The target was the sulfur reduction protein DsrE, or possibly one domain of it, from an unclassified member of the Actinomycetota. Its binding site was a largely hydrophobic helical surface, bordered by strands and by loops bearing acidic residues.

Target sequence: MPKAIGFVVTHAQDDPEMATLPLMLAIGGMTMDVEPAIVLQGEGVRLAVKGFAETVNAEGLSPLEGLLSAILGAGHKIMVCSPCMETRGIVESDLREGFFIGGAAKVVETMLRCDSFVRY

Starting minibinder, 69 residues: MSRRDYAAMSREELEEMFLEFAEVFNELASGGDSPANRARRRAFAEFFQALLAELLRRREERERARASS

Modelled complex:
């Protein structure tokens, strides 16, 4: 098993299925002690906003908020794309606990740390 | 693949299956938004949910065993 797997999440309510599946993969890896290195970009940054994840539901899949809470509750922090926040008028005080803001340099650092990388 | 099939697999076999799902998802995420790709995503979600349920079940068993020692 790789030590860490990277996940780039670029969807939220615009495509609930593609917002949810990478988080399910992240939890699958966590059951096998694989670190989930999650980066929110594009519409995906909205998942970090207080109260927003509860509104993202894919038919037939586990509620996204539950998956997100499990990841954060296990102590894994999630990166949020700074330019993507700015474009959407999202500021740091809008974010719930467990997220940190990063730019291109931090994303590259994350990719270099991962043994396997999956771009979603 | 059914829930029973995963329950019979070794840890090593489940790890290999998980990595294959991660590779397939990467391909699906790179694909366009077409009816064929949406159908593949739906099938993926159904099969992966079964694997995930087994992985979570085994994780909980390990944690209970350690707490009881």
């Amino acid at each position: 098993m790789p030590k860490a797997i990277g996940f780039v999440v670029t969807h939220a309510q615009d495509d609930p299925e593609m917002a949810t599946l990478p988080l399910m993969l992240a939890i699958g890896g966590m059951t096998m002690d694989v670190e989930p290195a999650i980066v929110l970009q594009g519409e995906g940054v909205r998942l970090a906003v207080k109260g927003f994840a509860e509104t993202v539901n894919a038919e037939g899949l586990s509620p996204l908020e539950g998956l997100l809470s499990a990841i954060l509750g296990a102590g894994h922090k999630i990166m949020v794309c700074s330019p993507c926040m700015e474009t959407r008028g999202i500021v740091e005080s809008d974010l719930r606990e467990g997220f940190f803001i990063g730019g291109a340099a931090k994303v590259v650092e994350t990719m270099l740390r991962c043994d396997s990388f999956v771009r979603y | 693949m059914s829930r029973r099939d995963y329950a019979a697999m070794s840890r090593e076999e489940l790890e290999e299956m998980f990595l294959e799902f991660a590779e397939v998802f990467n391909e699906l995420a790179s694909g366009g938004d077409s009816p064929a790709n949406r159908a593949r995503r739906r099938a993926f979600a159904e099969f992966f949910q079964a694997l995930l349920a087994e992985l979570l079940r085994r994780r909980e068993e390990r944690e209970r065993a350690r707490a009881s020692s």

The binder's second and third helices lay across target Leu21, Met24, Leu25, Gly28 and Met32, while its arginines reached target Asp15, Glu17 and Asp33 at the rim. All structures and binding outcomes here were computed predictions, not measurements.

## Mutant 1: Ala22→Leu

Ala22→Leu was predicted to enhance affinity. The alanine, in the binder's second helix, had only grazed target Leu25 and Val118, whereas leucine packed against target Phe7 and Leu25, probably filling spare hydrophobic space. Although binder Leu19 lost its contact with target Pro2, this mutant became the parent sequence.

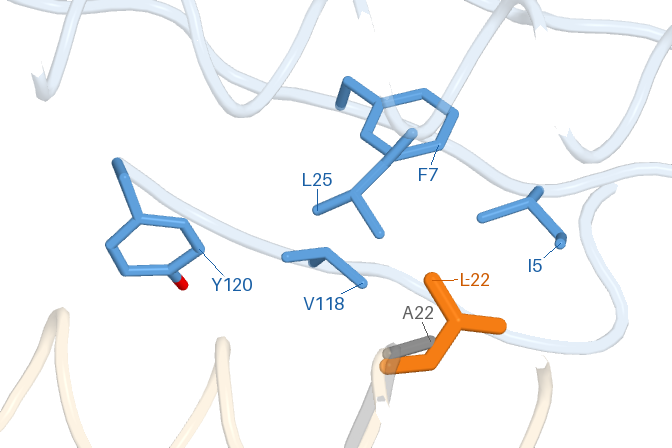
Ala22→Leu near target Phe7, Leu25 and Val118, with the old side chain gray, the new one orange and target residues blue. In every panel, a dashed line is a polar contact in that particular model; only those that persist from model to model count as bonds in the text.

## Mutant 2: Leu19→Phe

For Leu19→Phe, the binding prediction was unchanged from the parent sequence. The ring added target Pro2 to an existing contact with target Met1, but binder Phe18 and Leu55 lost target Met1 and Met32, respectively. Gain and losses may have cancelled, and leucine stayed.

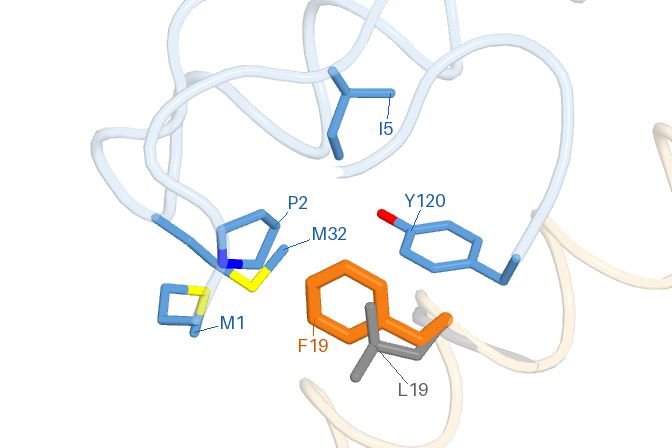
Leu19→Phe beside target Met1, Pro2 and Met32.

## Mutant 3: Ala29→Val

Here Ala29→Val kept predicted binding steady. Valine preserved this second-helix contact with target Tyr120 and also reached target Arg119, but the extra packing brought no evident benefit and the mutation was not kept.

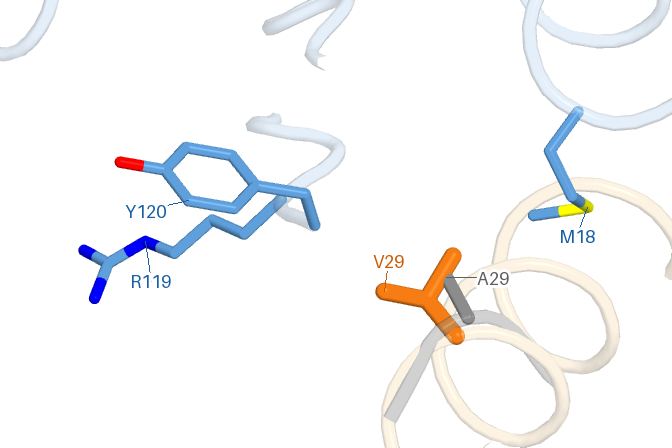
Ala29→Val with target Met18, Arg119 and Tyr120.

## Mutant 4: Arg4→Glu

After Arg4→Glu, the modelled binder held the target about as tightly as the parent sequence did. Neither residue made a stable target contact from the first helix, which probably explains why charge reversal was tolerated. Arginine stayed.

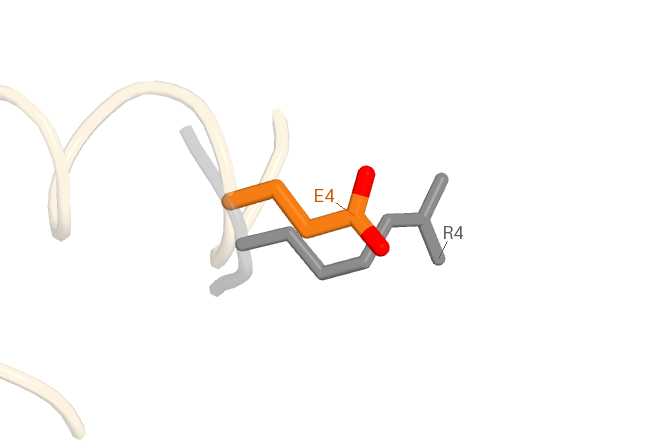
Arg4→Glu, with no target residue near enough to be drawn.

## Mutant 5: Asp33→Glu

With Asp33→Glu in a binder loop, the target was expected to be held equally tightly. The aspartate had no lasting target contact, while the longer glutamate approached the like charge of target Asp15, apparently at little cost. It was not adopted.

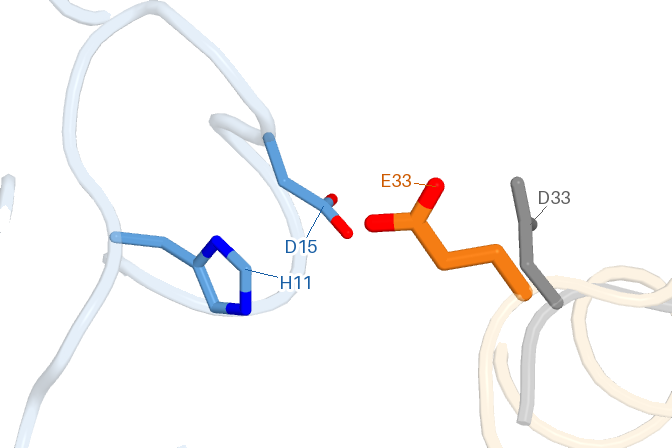
Binder Asp33→Glu near target His11 and Asp15.

## Mutant 6: Positions 18, 29, 59 and 62

Once Phe18→Met, Ala29→Phe, Arg59→Tyr and Arg62→His were introduced, the predicted interaction weakened sharply. In the parent sequence, Phe18 had covered target Met1, Ile5, Leu25, Gly28, Gly29 and Met32, Ala29 had touched target Tyr120, and the arginines had between them engaged target Thr31 and Asp33. The mutant could not be placed reliably, no single mutation could be blamed, and all were discarded.

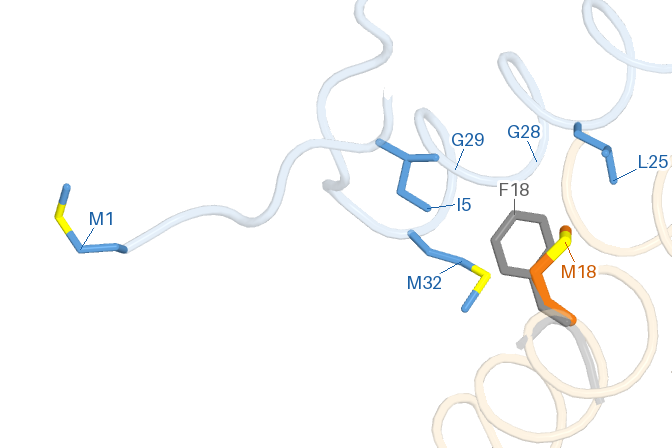
Phe18→Met among target Ile5, Leu25, Gly28, Gly29 and Met32.

## Mutant 7: Ala45→Trp

Ala45→Trp was predicted to lower affinity greatly. This third-helix alanine had just brushed target Leu21 and Leu61. Tryptophan packed against target Met24 and Leu61, and binder Asn26 gained a hydrogen bond to target Tyr120. However, binder Phe18, Leu22 and Phe25 lost target Ile5, Phe7 and Met18, respectively. The bulky indole seems to have unseated the neighboring helix, and alanine was retained.

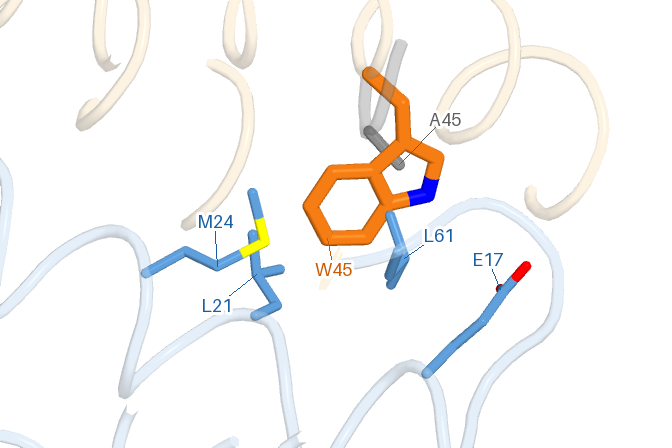
Ala45→Trp with target Leu21, Met24 and Leu61.

## Mutant 8: Gln49→Val

For Gln49→Val, computed binding was about level with the parent sequence. Glutamine had packed against target Met24 and Leu61 and hydrogen-bonded to the backbone of target Gly60, all of which valine scarcely reached. The contacts did not explain why this cost so little. Glutamine stayed.

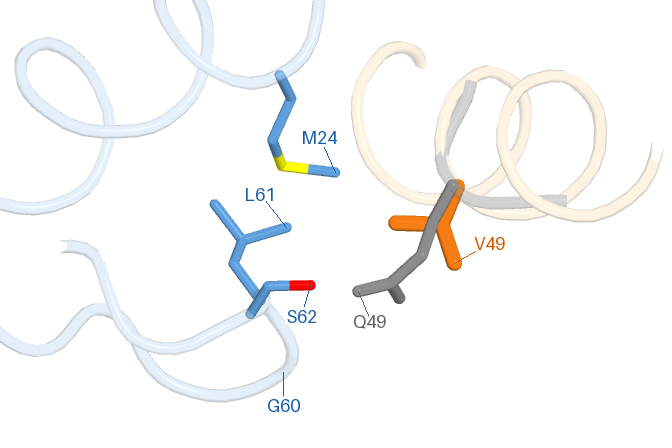
Gln49→Val facing target Met24, Gly60 and Leu61.

## Mutant 9: Positions 2, 9, 18 and 47

Here Ser2→Thr, Met9→Phe, Phe18→Tyr and Phe47→Asn together raised predicted binding. Tyrosine kept the phenylalanine's packing and added hydrogen bonds to the backbone of target Leu25 and Gly29. Glycines leave a helix's backbone accessible, which suits a flat ring tipped with a hydroxyl.

Binder positions 2, 9 and 47 made no stable target contact before or after, so Tyr18 was the likeliest contributor, though this mutation was never tested alone. All four entered the parent sequence.

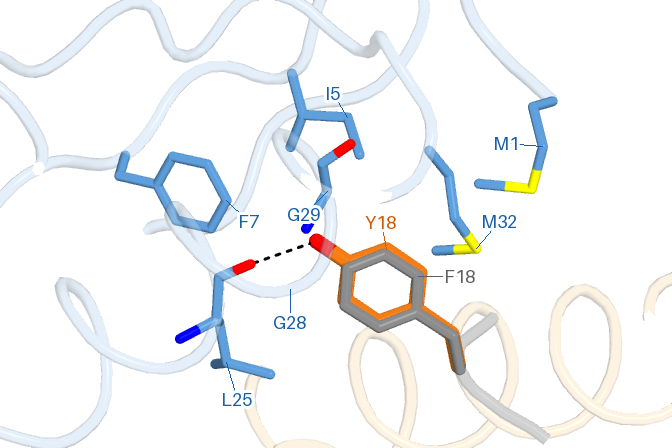
Phe18→Tyr with target Leu25, Gly28, Gly29 and Met32.

## Mutant 10: Arg42→Tyr

After Arg42→Tyr, the binder was predicted to hold on more loosely than the parent sequence. This third-helix arginine had formed a salt bridge with target Glu17 in the starting design, but by now only skimmed target Glu17 and Glu59. Tyrosine grazed Glu17 alone. Losing positive charge near these acids may have mattered, and arginine was kept.

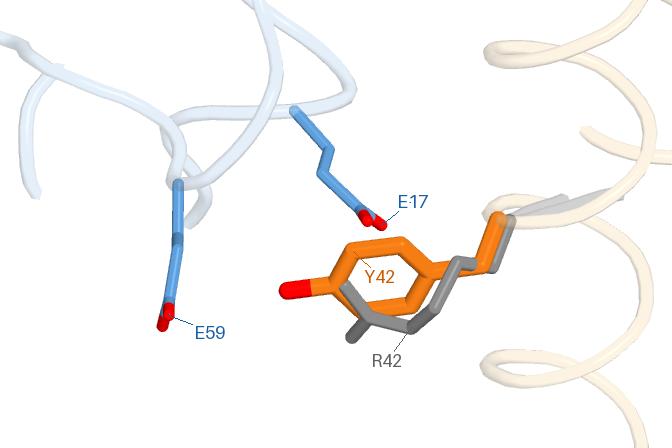
Arg42→Tyr near target Glu17 and Glu59.

## Mutant 11: Positions 15, 48, 52 and 55

With Glu15→Pro, Phe48→Trp, Leu52→Ile and Leu55→Ile, the target was expected to be held far more weakly. Binder Glu15 had rested on target Met1 and Met32, and the other three had lined the target helix from Met24 to Met32. No trustworthy arrangement emerged for the mutant. Proline may have disturbed the second helix, or the reshaped side chains may have fitted poorly. The set was dropped.

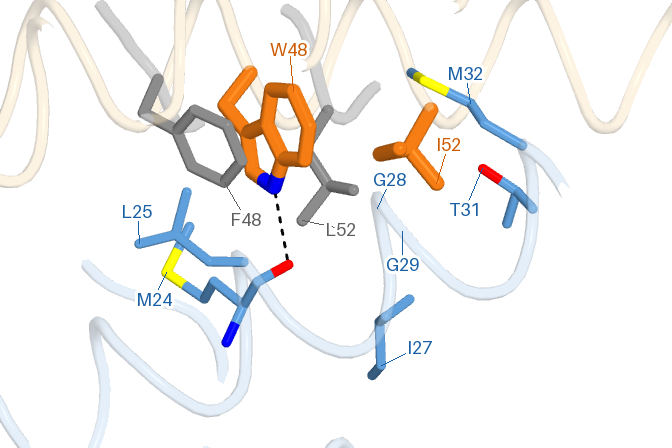
Phe48→Trp and Leu52→Ile along target Met24, Leu25 and Ile27.

## Mutant 12: Glu15→Ala

Once Glu15→Ala was introduced, the modelled interaction persisted essentially unaltered. Alanine kept the contact with target Met1 and lost that with target Met32, suggesting that neither glutamate's charge nor its reach was essential. The parent sequence stood.

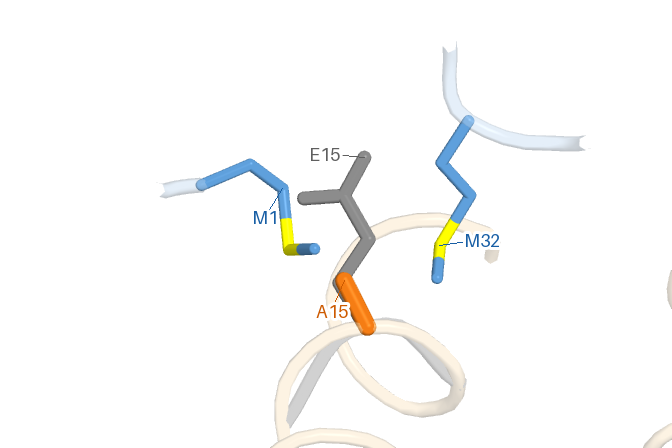
Glu15→Ala beside target Met1 and Met32.

## Mutant 13: Arg62→Gln

Arg62→Gln was predicted to preserve affinity. A hydrogen bond from late in the third helix to the backbone of target Thr31 disappeared, while binder Arg11 gained packing against target Met32. The bond was perhaps minor, or its loss offset. The mutation was not carried forward.

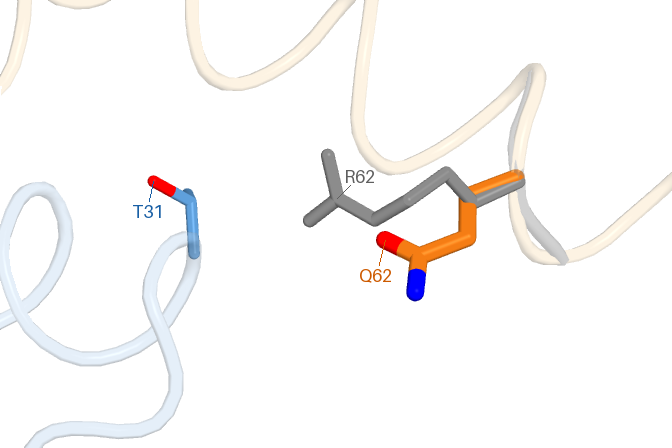
Arg62→Gln near target Thr31.

## Mutant 14: Arg59→Gly

For Arg59→Gly, computed binding was weaker than for the parent sequence. Arginine had lain against target Thr31 and formed a salt bridge with target Asp33, and glycine did neither. Those losses, perhaps with glycine's poor helix propensity, plausibly explain the decline. Arginine stayed.

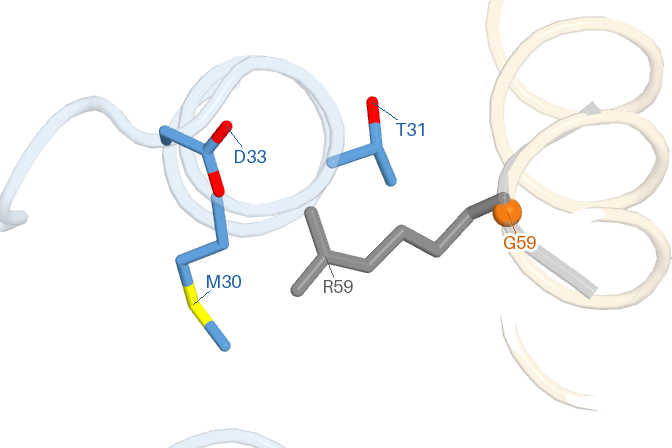
Arg59→Gly with target Met30, Thr31 and Asp33.

## Mutant 15: Tyr18→Ile

Here Tyr18→Ile lowered predicted binding severely. Of tyrosine's broad packing, isoleucine kept only target Met32, and the backbone hydrogen bonds vanished. Binder Leu55 also lost that methionine, while binder Arg11 gained it. A short, branched side chain apparently could not span the surface the ring had covered, and tyrosine was retained.

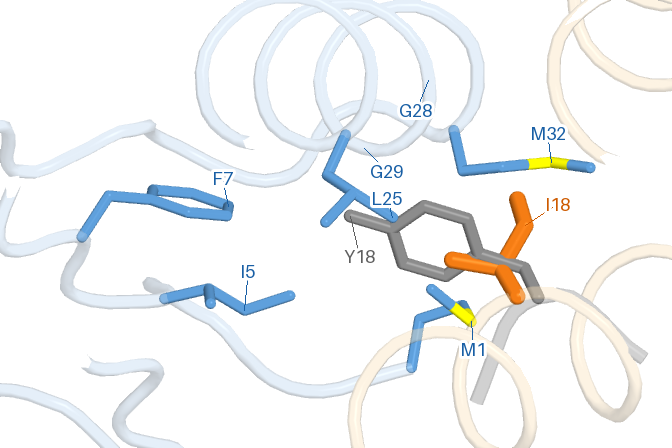
Tyr18→Ile among target Ile5, Leu25, Gly29 and Met32.

## Mutant 16: Positions 15, 25, 29 and 52

After Glu15→Asp, Phe25→Val, Ala29→Gln and Leu52→Ile, the predicted grip was far looser than that of the parent sequence. Binder Phe25 had nestled among target Met18, Leu21, Pro22, Leu25, Val118 and Tyr120, so shrinking it may have left a cavity. The other three positions also touched the target, however, and the mutant had no dependable placement, leaving the cause unresolved. None was kept.

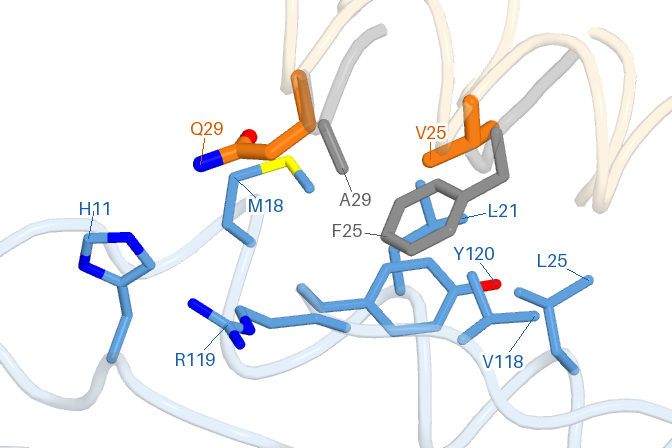
Phe25→Val and Ala29→Gln with target Met18, Leu21, Val118 and Tyr120.

## Mutant 17: Arg42→Val

With Arg42→Val, the target was expected to be held more weakly. Arginine's glancing contacts with target Glu17 and Glu59 shrank to a marginal one with Glu17, hardly an explanation in itself. Since neutral residues both large and small fared worse here, longer-range electrostatic attraction was a reasonable inference. Arginine remained.

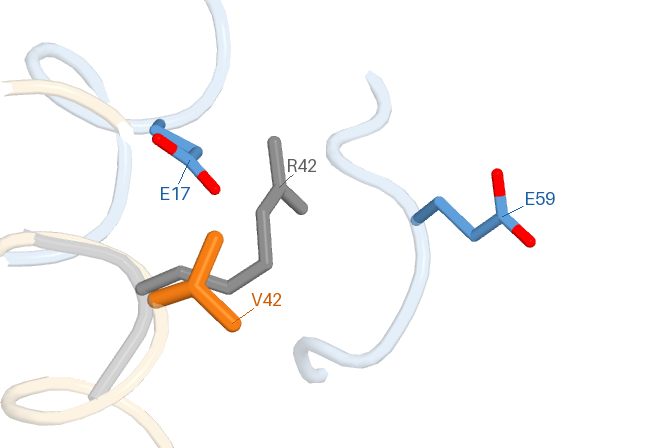
Arg42→Val facing target Glu17 and Glu59.

## The resulting design and what the target favored

The best design was mutant 9, carrying Ser2→Thr, Met9→Phe, Phe18→Tyr, Ala22→Leu and Phe47→Asn. It was predicted to bind far better than the start, with a confidently modelled interface.

Final sequence: MTRRDYAAFSREELEEMYLEFLEVFNELASGGDSPANRARRRAFAENFQALLAELLRRREERERARASS

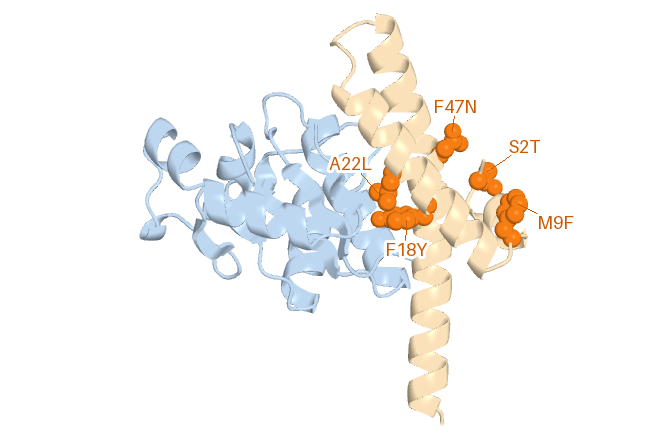
The whole final complex, with the target pale blue, the binder pale orange and side chains that differ from the start as orange spheres.

The predictions favored a hydrophobic core on the binder's second helix: an aromatic ring at 18, probably best as tyrosine bonded to the target backbone, and leucine at 22 reaching target Phe7. Binder Phe25 and the third helix's Phe44, Phe48, Leu52 and Leu55 completed the nonpolar face, though none was tested alone. At the acidic rim, the predictions favored arginine at binder positions 42 and 59, alongside the untested Arg41, which paired with target Asp15 and Glu17.

Binder positions 4, 15, 19, 29, 33, 49 and 62 each tolerated a substitution without gain. The predictions argued against tryptophan's bulk at 45, losing the ring at 18, removing the arginine at 42 or 59, and the combinations that changed several interface residues at once. New contacts did not help when established packing was lost in exchange for bulk.